Biochemist: A glutamate sits right beside a run of greasy side chains on this largely helical site. It belongs to a tail assembly chaperone from an unclassified Caudoviricetes phage, and the binder is a nanobody.

The target, possibly one domain of the protein: MASRFKDFGSPAADKTVPLTFRLYGEDFHAVPSIQGKTLMGLVAESSAEDPGESAKMVLGFFDKVLLAESLVRFNELIDSKDKIVPAETLAEIVGWLVEEYSGRPEEQRED

The starting nanobody: DVQLQASGGGSVQAGGSLRLSCVASQNVSKFILLGWYRQVPGSQRERVALIVFGYTKYAGSVEGRFTISRDNAKNSIYLQMNNLKPEDSAVYYCRAINPESYWGQGTQVTVSS

Predicted structure:
């Protein structure tokens, strides 16, 4: 007799190794894993028709996932007048991070 | 869960065009990432075109020839492929992330010289 109960299990072992990406020769580190709430919050209703909302989401994502030291250096880089980081590059980096956070560990085994 | 159905592949001579379609079982406006990837046997799947927060990005080898787009009313994303080359031959997969990653089953594109 089935009851109105379901155990959604126990937490999996957390990843401990930060994600790392390189931009203009400098390494930046992001949290190994993010909460599902954070990802679902980024599944926003914003669309291509609202570029201002898209930009806020891109920049806000870095605030949520970059480790503290990397966030400081990243913000210095993207505010620089010497080394211009195109918006498309920022979006590409977010895309890679989202791919890493959304895949299973075994599905992310790429050399 | 989300189901993605890719179609539109086929055989075409070099210089020709194809339009790939991918229909999602849910509203595509709610995905963080939508994209097309391709794979030849023995190689890793490579990015071809992405939409991330309304921004598009293309692989250098297809820039200027391919265009990714989406139609929210039809829950679809497309890849318009113009000026096709033999090296574009591959199985093309659509992908959507919300927040889990979902893949379409792939559609074969074959470009003959």
């Amino acid at each position: 007799m089935a009851s109105r109960f379901k155990d959604f299990g126990s937490p999996a072992a957390d990843k401990t190794v930060p994600l790392t990406f390189r931009l203009y020769g400098e390494d930046f580190h992001a949290v190994p894993s993010i909460q599902g709430k954070t990802l679902m919050g980024l599944v926003a209703e914003s669309s291509a028709e609202d570029p201002g909302e898209s930009a806020k989401m891109v920049l806000g994502f870095f605030d949520k996932v970059l480790l503290a030291e990397s966030l400081v250096r990243f913000n210095e880089l993207i505010d620089s007048k010497d080394k211009i980081v195109p918006a498309e590059t920022l979006a590409e980096i977010v895309g890679w991070l989202v791919e890493e956070y959304s895949g299973r560990p075994e599905e992310q085994r790429e050399d | 869960d989300v189901q993605l159905q890719a179609s539109g592949g086929g055989s075409v001579q070099a210089g020709g065009s194809l339009r790939l379609s991918c229909v999602a079982s849910q509203n595509v406006s709610k995905f963080i990432l939508l994209g097309w990837y391709r794979q030849v046997p023995g190689s890793q799947r490579e990015r071809v075109a992405l939409i991330v927060f309304g921004y598009t990005k293309y692989a250098g080898s297809v820039e200027g020839r391919f265009t990714i787009s989406r139609d929210n009313a039809k829950n679809s994303i497309y890849l318009q492929m113009n000026n096709l080359k033999p090296e574009d031959s591959a199985v093309y997969y659509c992908r959507a992330i919300n927040p889990e990653s979902y893949w379409g089953q792939g559609t074969q594109v074959t470009v003959s010289s």

How do they meet?

Structural biologist: All the structures and binding effects here are computed, not measured. Numbering runs sequentially along each chain, with no antibody scheme. Your glutamate is the target's E99, met by the binder's Y37, R47 and R95. The binder's CDR1 touches target L42, V43 and V98, its CDR2 lies over M57, V58, A91 and V94, and its CDR3 reaches L39 and S102.

Biochemist: What's the binding outcome of K57Y, in CDR2?

Structural biologist: A large predicted improvement. The lysine forms a salt bridge with target E92, whereas the tyrosine hydrogen-bonds to it and still packs against it. Binder L33 also gains contact with target V98, and binder R47 with W96, though CDR2 loses touch with G95 and A87. A ring may make a better resting surface than a flexible lysine. This mutant becomes the incumbent, the design to beat.

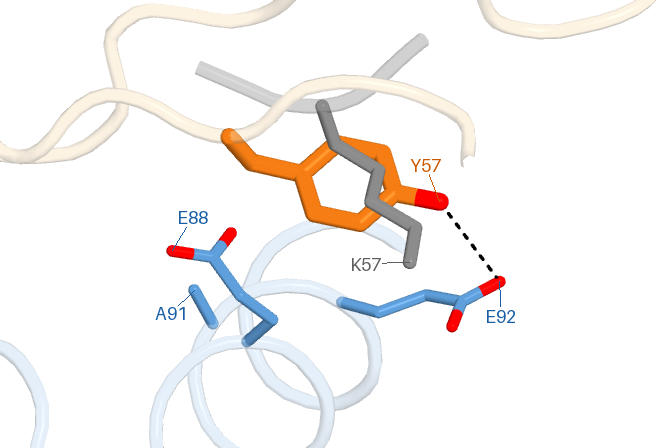
K57Y beside target E88, A91 and E92, with the old side chain gray, the new one orange and target residues blue. Each close-up shows one of several predicted models, with close polar atoms joined by dashes; some don't hold up in repeat predictions, and the text doesn't count them.

Biochemist: Does V28T, in CDR1, enhance binding?

Structural biologist: No, predicted binding is essentially unaltered. Neither valine nor the similarly shaped threonine makes steady contact with the target, so the new hydroxyl has no partner there. Valine stays.

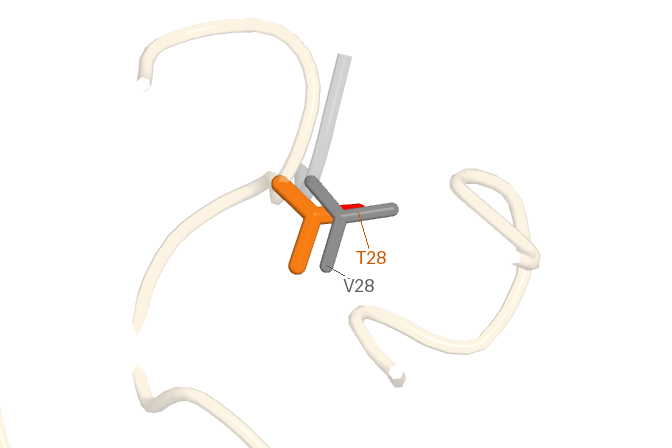
V28T, with no target residue near enough to draw.

Biochemist: Where does its neighbour S29D land relative to the incumbent?

Structural biologist: On par, by prediction. The serine rests against S47 in a target loop, while the aspartate only grazes target S46. That peripheral contact seems to count for little, and the mutation isn't kept.

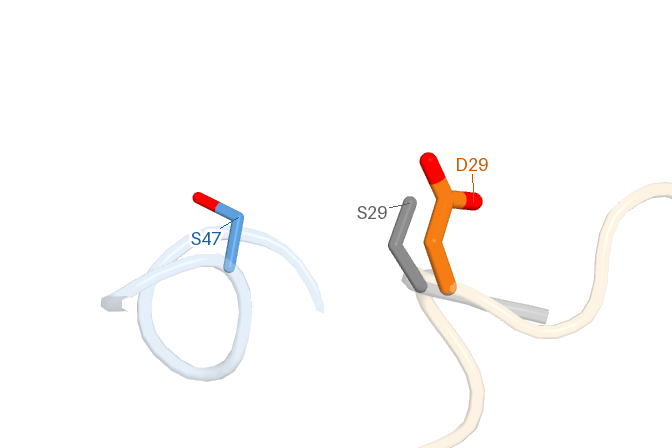
S29D near target S47.

Biochemist: Would F53H in CDR2, with N98V in CDR3, be expected to raise or lower binding?

Structural biologist: Lower it, most likely by a lot. Binder F53 nestles among target L42, M57, V58, F61 and V94. Histidine keeps the backbone hydrogen bond to target S54 and picks up S46, but loses V58, F61 and V94. At binder position 98, packing against target V43 fades to a light touch. A smaller, polar ring plausibly suits that hydrophobic pocket poorly, but either mutation could contribute.

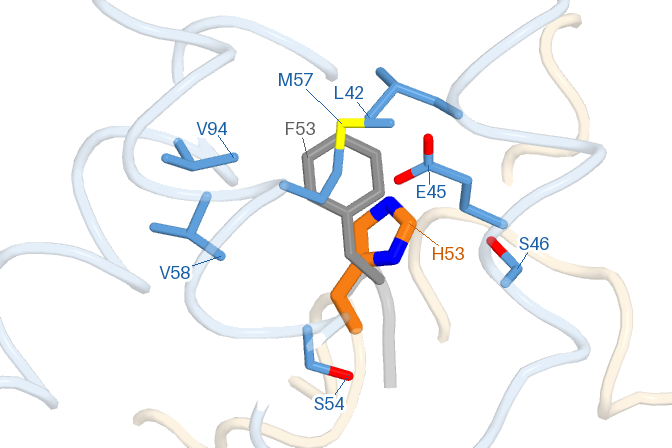
F53H among target L42, S46, S54, M57, V58 and V94.

Biochemist: Does R95F, in CDR3, weaken or strengthen the association?

Structural biologist: It weakens it greatly in the model. Phenylalanine still lies against target E99 but cannot form the arginine's salt bridge, and binder Y37 and R47 lose their packing on that glutamate too. I infer that a carboxylate this enclosed needs its positive partner.

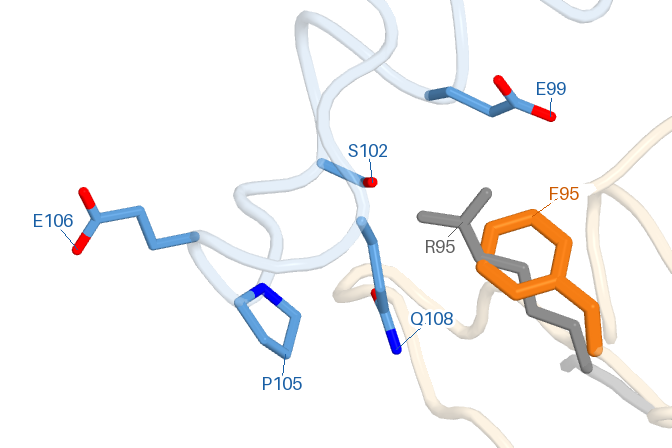
R95F with target E99, S102 and P105.

Biochemist: Could I97F, also in CDR3, cost the binder some of its grip?

Structural biologist: Yes, the predicted grip loosens sharply. Isoleucine fits against target V98, E99 and S102. With phenylalanine the model finds no convincing placement, so I have no new contacts to describe. The space may demand a particular shape.

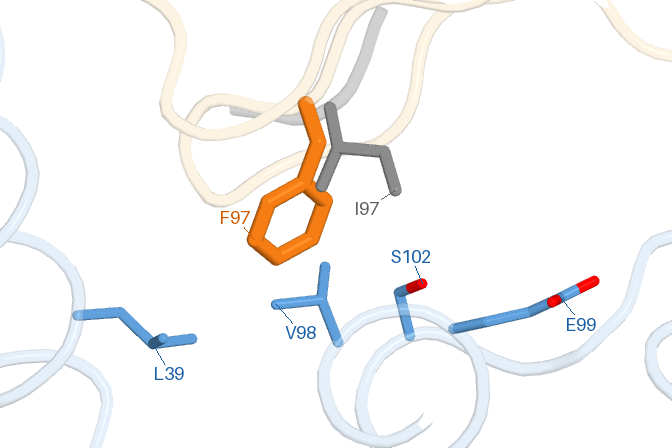
I97F with target L39, V98, E99 and S102.

Biochemist: What comes of V52I, in CDR2?

Structural biologist: A predicted improvement. Valine only skims target V58, A91, V94 and V98, whereas isoleucine settles against A91. The extra carbon probably closes a small gap over a nonpolar surface. It joins K57Y in the incumbent.

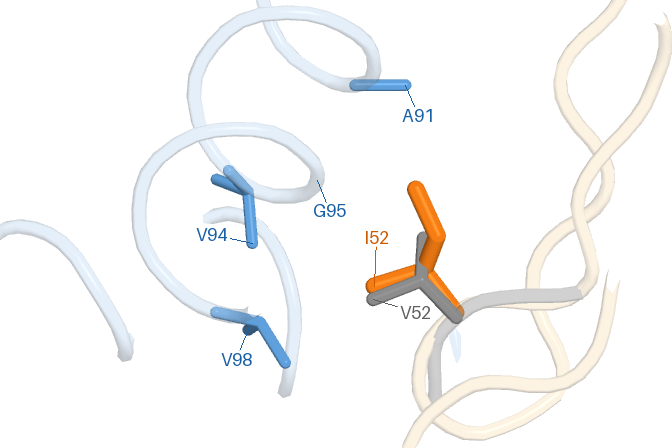
V52I facing target A91, V94, G95 and V98.

Biochemist: Does F53W together with Y57L enhance binding?

Structural biologist: No, it reduces computed binding. Tryptophan keeps most of the pocket contacts, adding target S46 and losing V98. Leucine retains target A91 and E92 but gives up E88, which the incumbent's tyrosine now covers. Binder I52 gains packing, while binder R47 loses some against W96 and E99. The larger ring may shift the fit, but I can't separate that from the loss of the tyrosine.

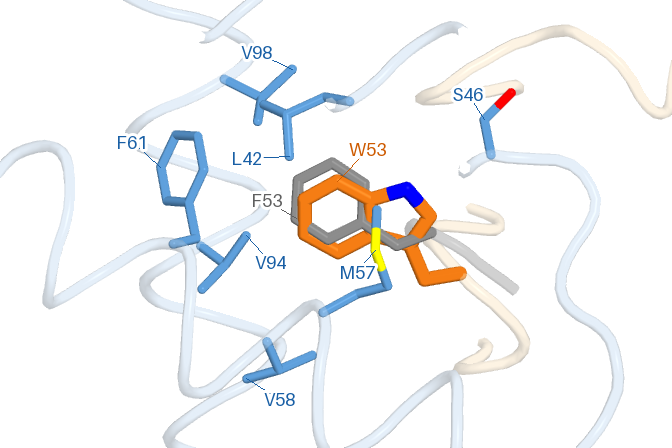
F53W among target L42, S46, M57, V58, F61, V94 and V98.

Biochemist: Where does I97L land against the incumbent?

Structural biologist: Far below it in the prediction. In place of isoleucine's contacts with target V98, E99 and S102, we again get no reliable arrangement. Leucine has the same size and similar greasiness but branches one carbon farther out. Taken with phenylalanine, that suggests isoleucine's branching near the backbone matters, for either packing or loop shape.

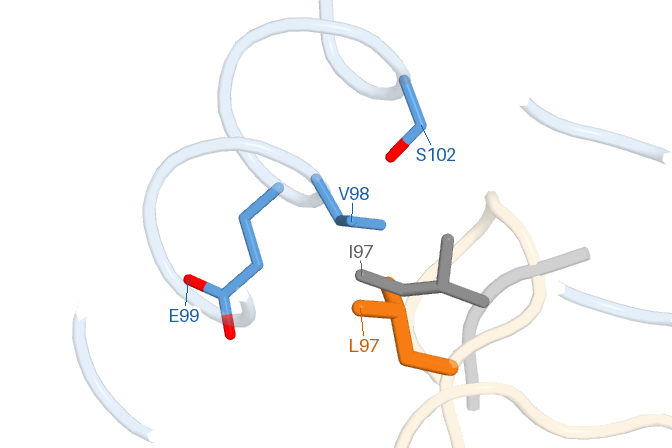
I97L beside target V98, E99 and S102.

Biochemist: Should F53S raise or lower binding?

Structural biologist: Lower it, most likely, and steeply. Serine preserves the backbone hydrogen bond to target S54 and contact with M57, but loses L42, V58, F61, V94 and V98. Since this mutation comes alone, it is good evidence that the side chain filling the pocket matters, and that the backbone bond can't make up for it.

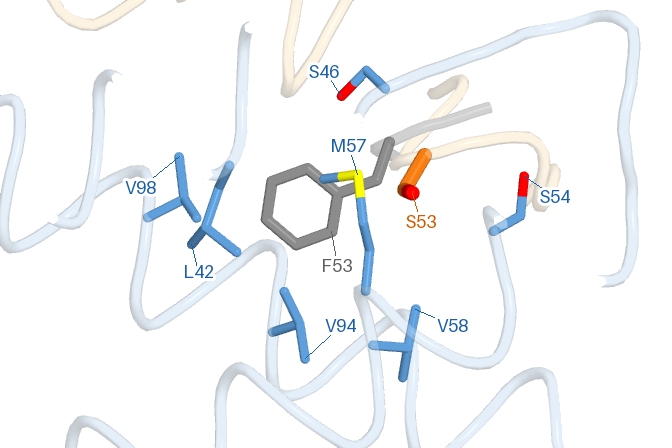
F53S with target L42, S46, S54, M57, V58, V94 and V98.

Biochemist: Does N98D with P99G, both in CDR3, weaken or strengthen the association?

Structural biologist: It strengthens it, as modelled. In the incumbent, the asparagine just brushes target V43, and the proline L39 and S102. Aspartate adds a faint touch on target L39, and glycine one on Y101, which hardly explains the gain. Glycine might let the loop relax, but neither mutation can be credited alone. Both enter the incumbent.

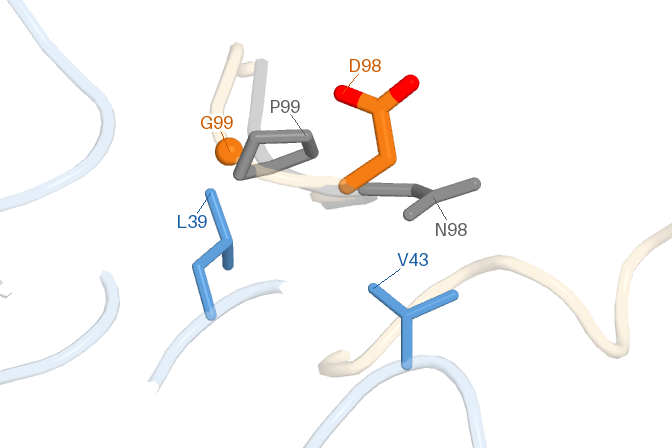
N98D and P99G near target L39 and V43.

Biochemist: Could Y55L in CDR2, with D98K, cost some grip?

Structural biologist: Yes, the computed grip loosens. Binder Y55 spans target S54, A55, V58 and A91, while leucine reaches only S54 and V58. Binder I52 and Y57 also slip off A91, and Y57 off E88. The lysine does pack against target V43, but it reverses the charge at its position. The broad ring may help seat CDR2, though the two effects are entangled.

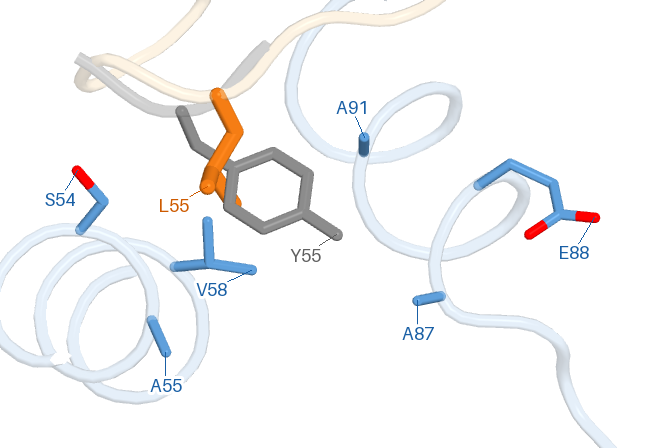
Y55L with target S54, A55, V58, A87, E88 and A91.

Biochemist: What's the outcome of R95W?

Structural biologist: A large predicted reduction. Tryptophan lies against target E99 and P105, and binder S101 and W103 also reach P105. But the salt bridge is gone, and binder F53 loses target V98. As with phenylalanine here, aromatic packing seems a poor substitute for pairing the charge.

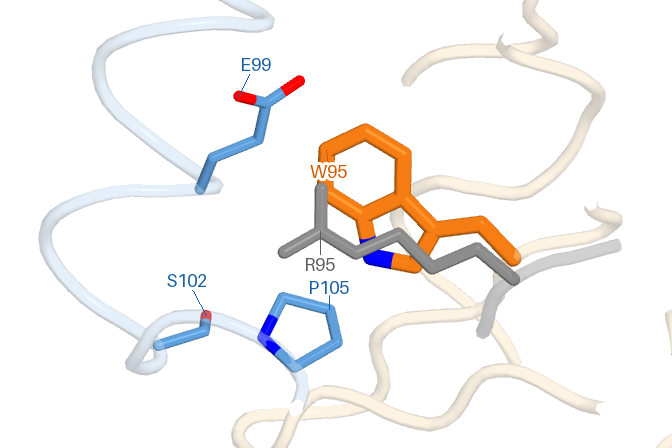
R95W beside target E99, S102 and P105.

Biochemist: Does F53I combined with Y57L enhance binding?

Structural biologist: No, it reduces binding in the prediction. Isoleucine holds target M57, V58 and the S54 backbone bond, but loses L42, F61, V94 and V98. Leucine again lets go of target E88. Binder I52 trades A91 for V94, G95 and V98. An underfilled pocket is a reasonable guess, but Y57L never appears alone, so its share is unknown.

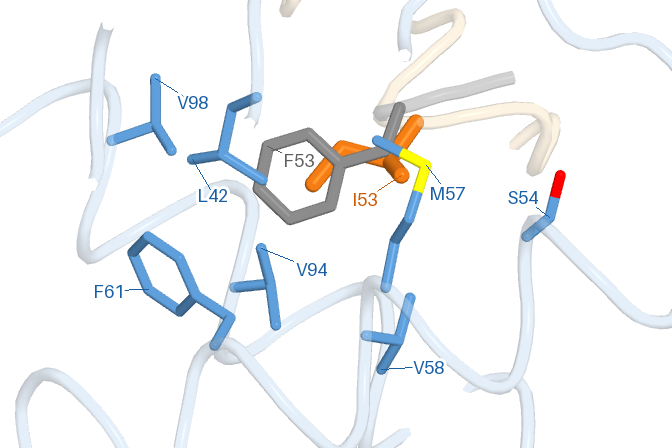
F53I among target L42, S54, M57, V58, F61, V94 and V98.

Biochemist: Where does F53Y land relative to the incumbent?

Structural biologist: Far below it, as computed. Tyrosine keeps target M57, V58, F61, V94 and the S54 backbone bond, but exchanges L42 and V98 for S46. Binder Y57 also comes away from E88 and A91. The only addition is a hydroxyl, which is probably costly to put in a greasy pocket. That fits the large drops with serine and with the histidine-containing pair.

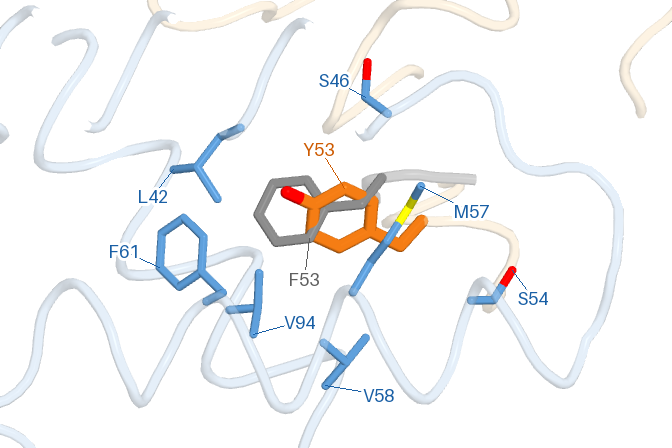
F53Y with target L42, S46, S54, M57, V58, F61 and V94.

Biochemist: Would S29E in CDR1, with G54L in CDR2, be expected to raise or lower binding?

Structural biologist: Lower it, most likely by a wide margin. Glutamate rests on target S47 just as serine does. The glycine lightly touches target S46 and S54, and leucine extends that to A48, E49 and D50 without packing firmly. Binder F53 loses target V98, and binder Y55 loses S54. Since S29D makes little difference, I suspect the bulk replacing glycine, but no mutant isolates it.

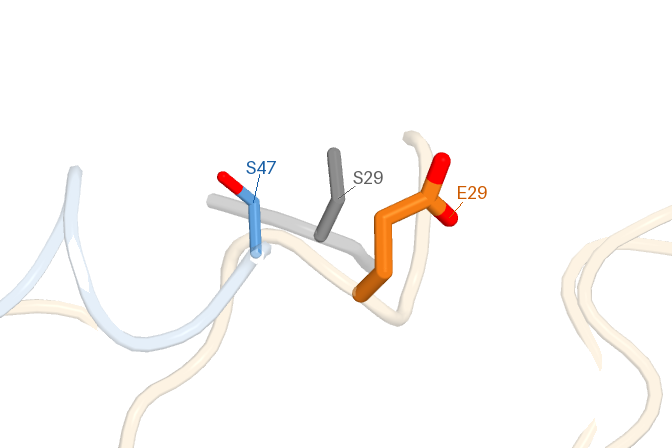
S29E next to target S47.

Biochemist: On the present incumbent, does V28T weaken or strengthen the association?

Structural biologist: Neither, the model says. Again, neither side chain steadily touches the target. A hydrogen bond from binder R70 to the backbone of target S46 disappears, with no evident cost. Valine stays.

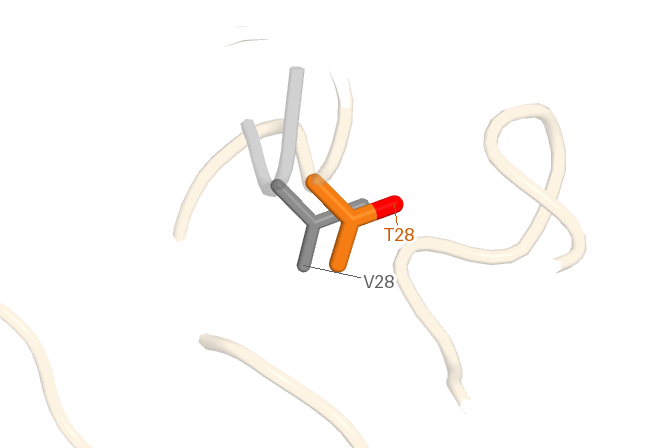
V28T, with no target residue within drawing range.

Biochemist: Which design comes out best overall?

Structural biologist: The one carrying V52I, K57Y, N98D and P99G. Its predicted binding is far better than the start's, and its interface is modelled with confidence.

Its sequence: DVQLQASGGGSVQAGGSLRLSCVASQNVSKFILLGWYRQVPGSQRERVALIIFGYTYYAGSVEGRFTISRDNAKNSIYLQMNNLKPEDSAVYYCRAIDGESYWGQGTQVTVSS

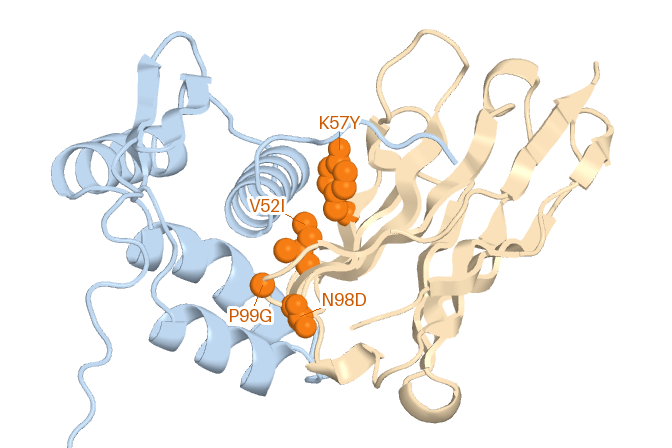
The whole final complex, with the target pale blue, the binder pale orange and side chains that differ from the start as orange spheres.

Biochemist: So what does this target want from a binder?

Structural biologist: The predictions favor phenylalanine at binder position 53, filling the pocket of target L42, M57, V58, F61, V94 and V98. They favor arginine at 95, pairing with target E99 alongside binder R47 and Y37, and isoleucine at 97, against target V98, E99 and S102. Around target A91 they favor isoleucine at 52 and tyrosine at 57, and probably tyrosine at 55. Binder I32 and L33 add hydrophobic contact, though no mutant probes them. Aspartate at 98 and glycine at 99 are favored as a pair, while the single mutations at 28 and 29 change little.

They disfavor small or polar side chains at binder position 53, even a tyrosine, as well as aromatics replacing R95, leucine or phenylalanine at 97, and possibly bulk at 54. Extra contact is no predicted bargain if it leaves the target's pocket poorly matched or its E99 short of a charged partner.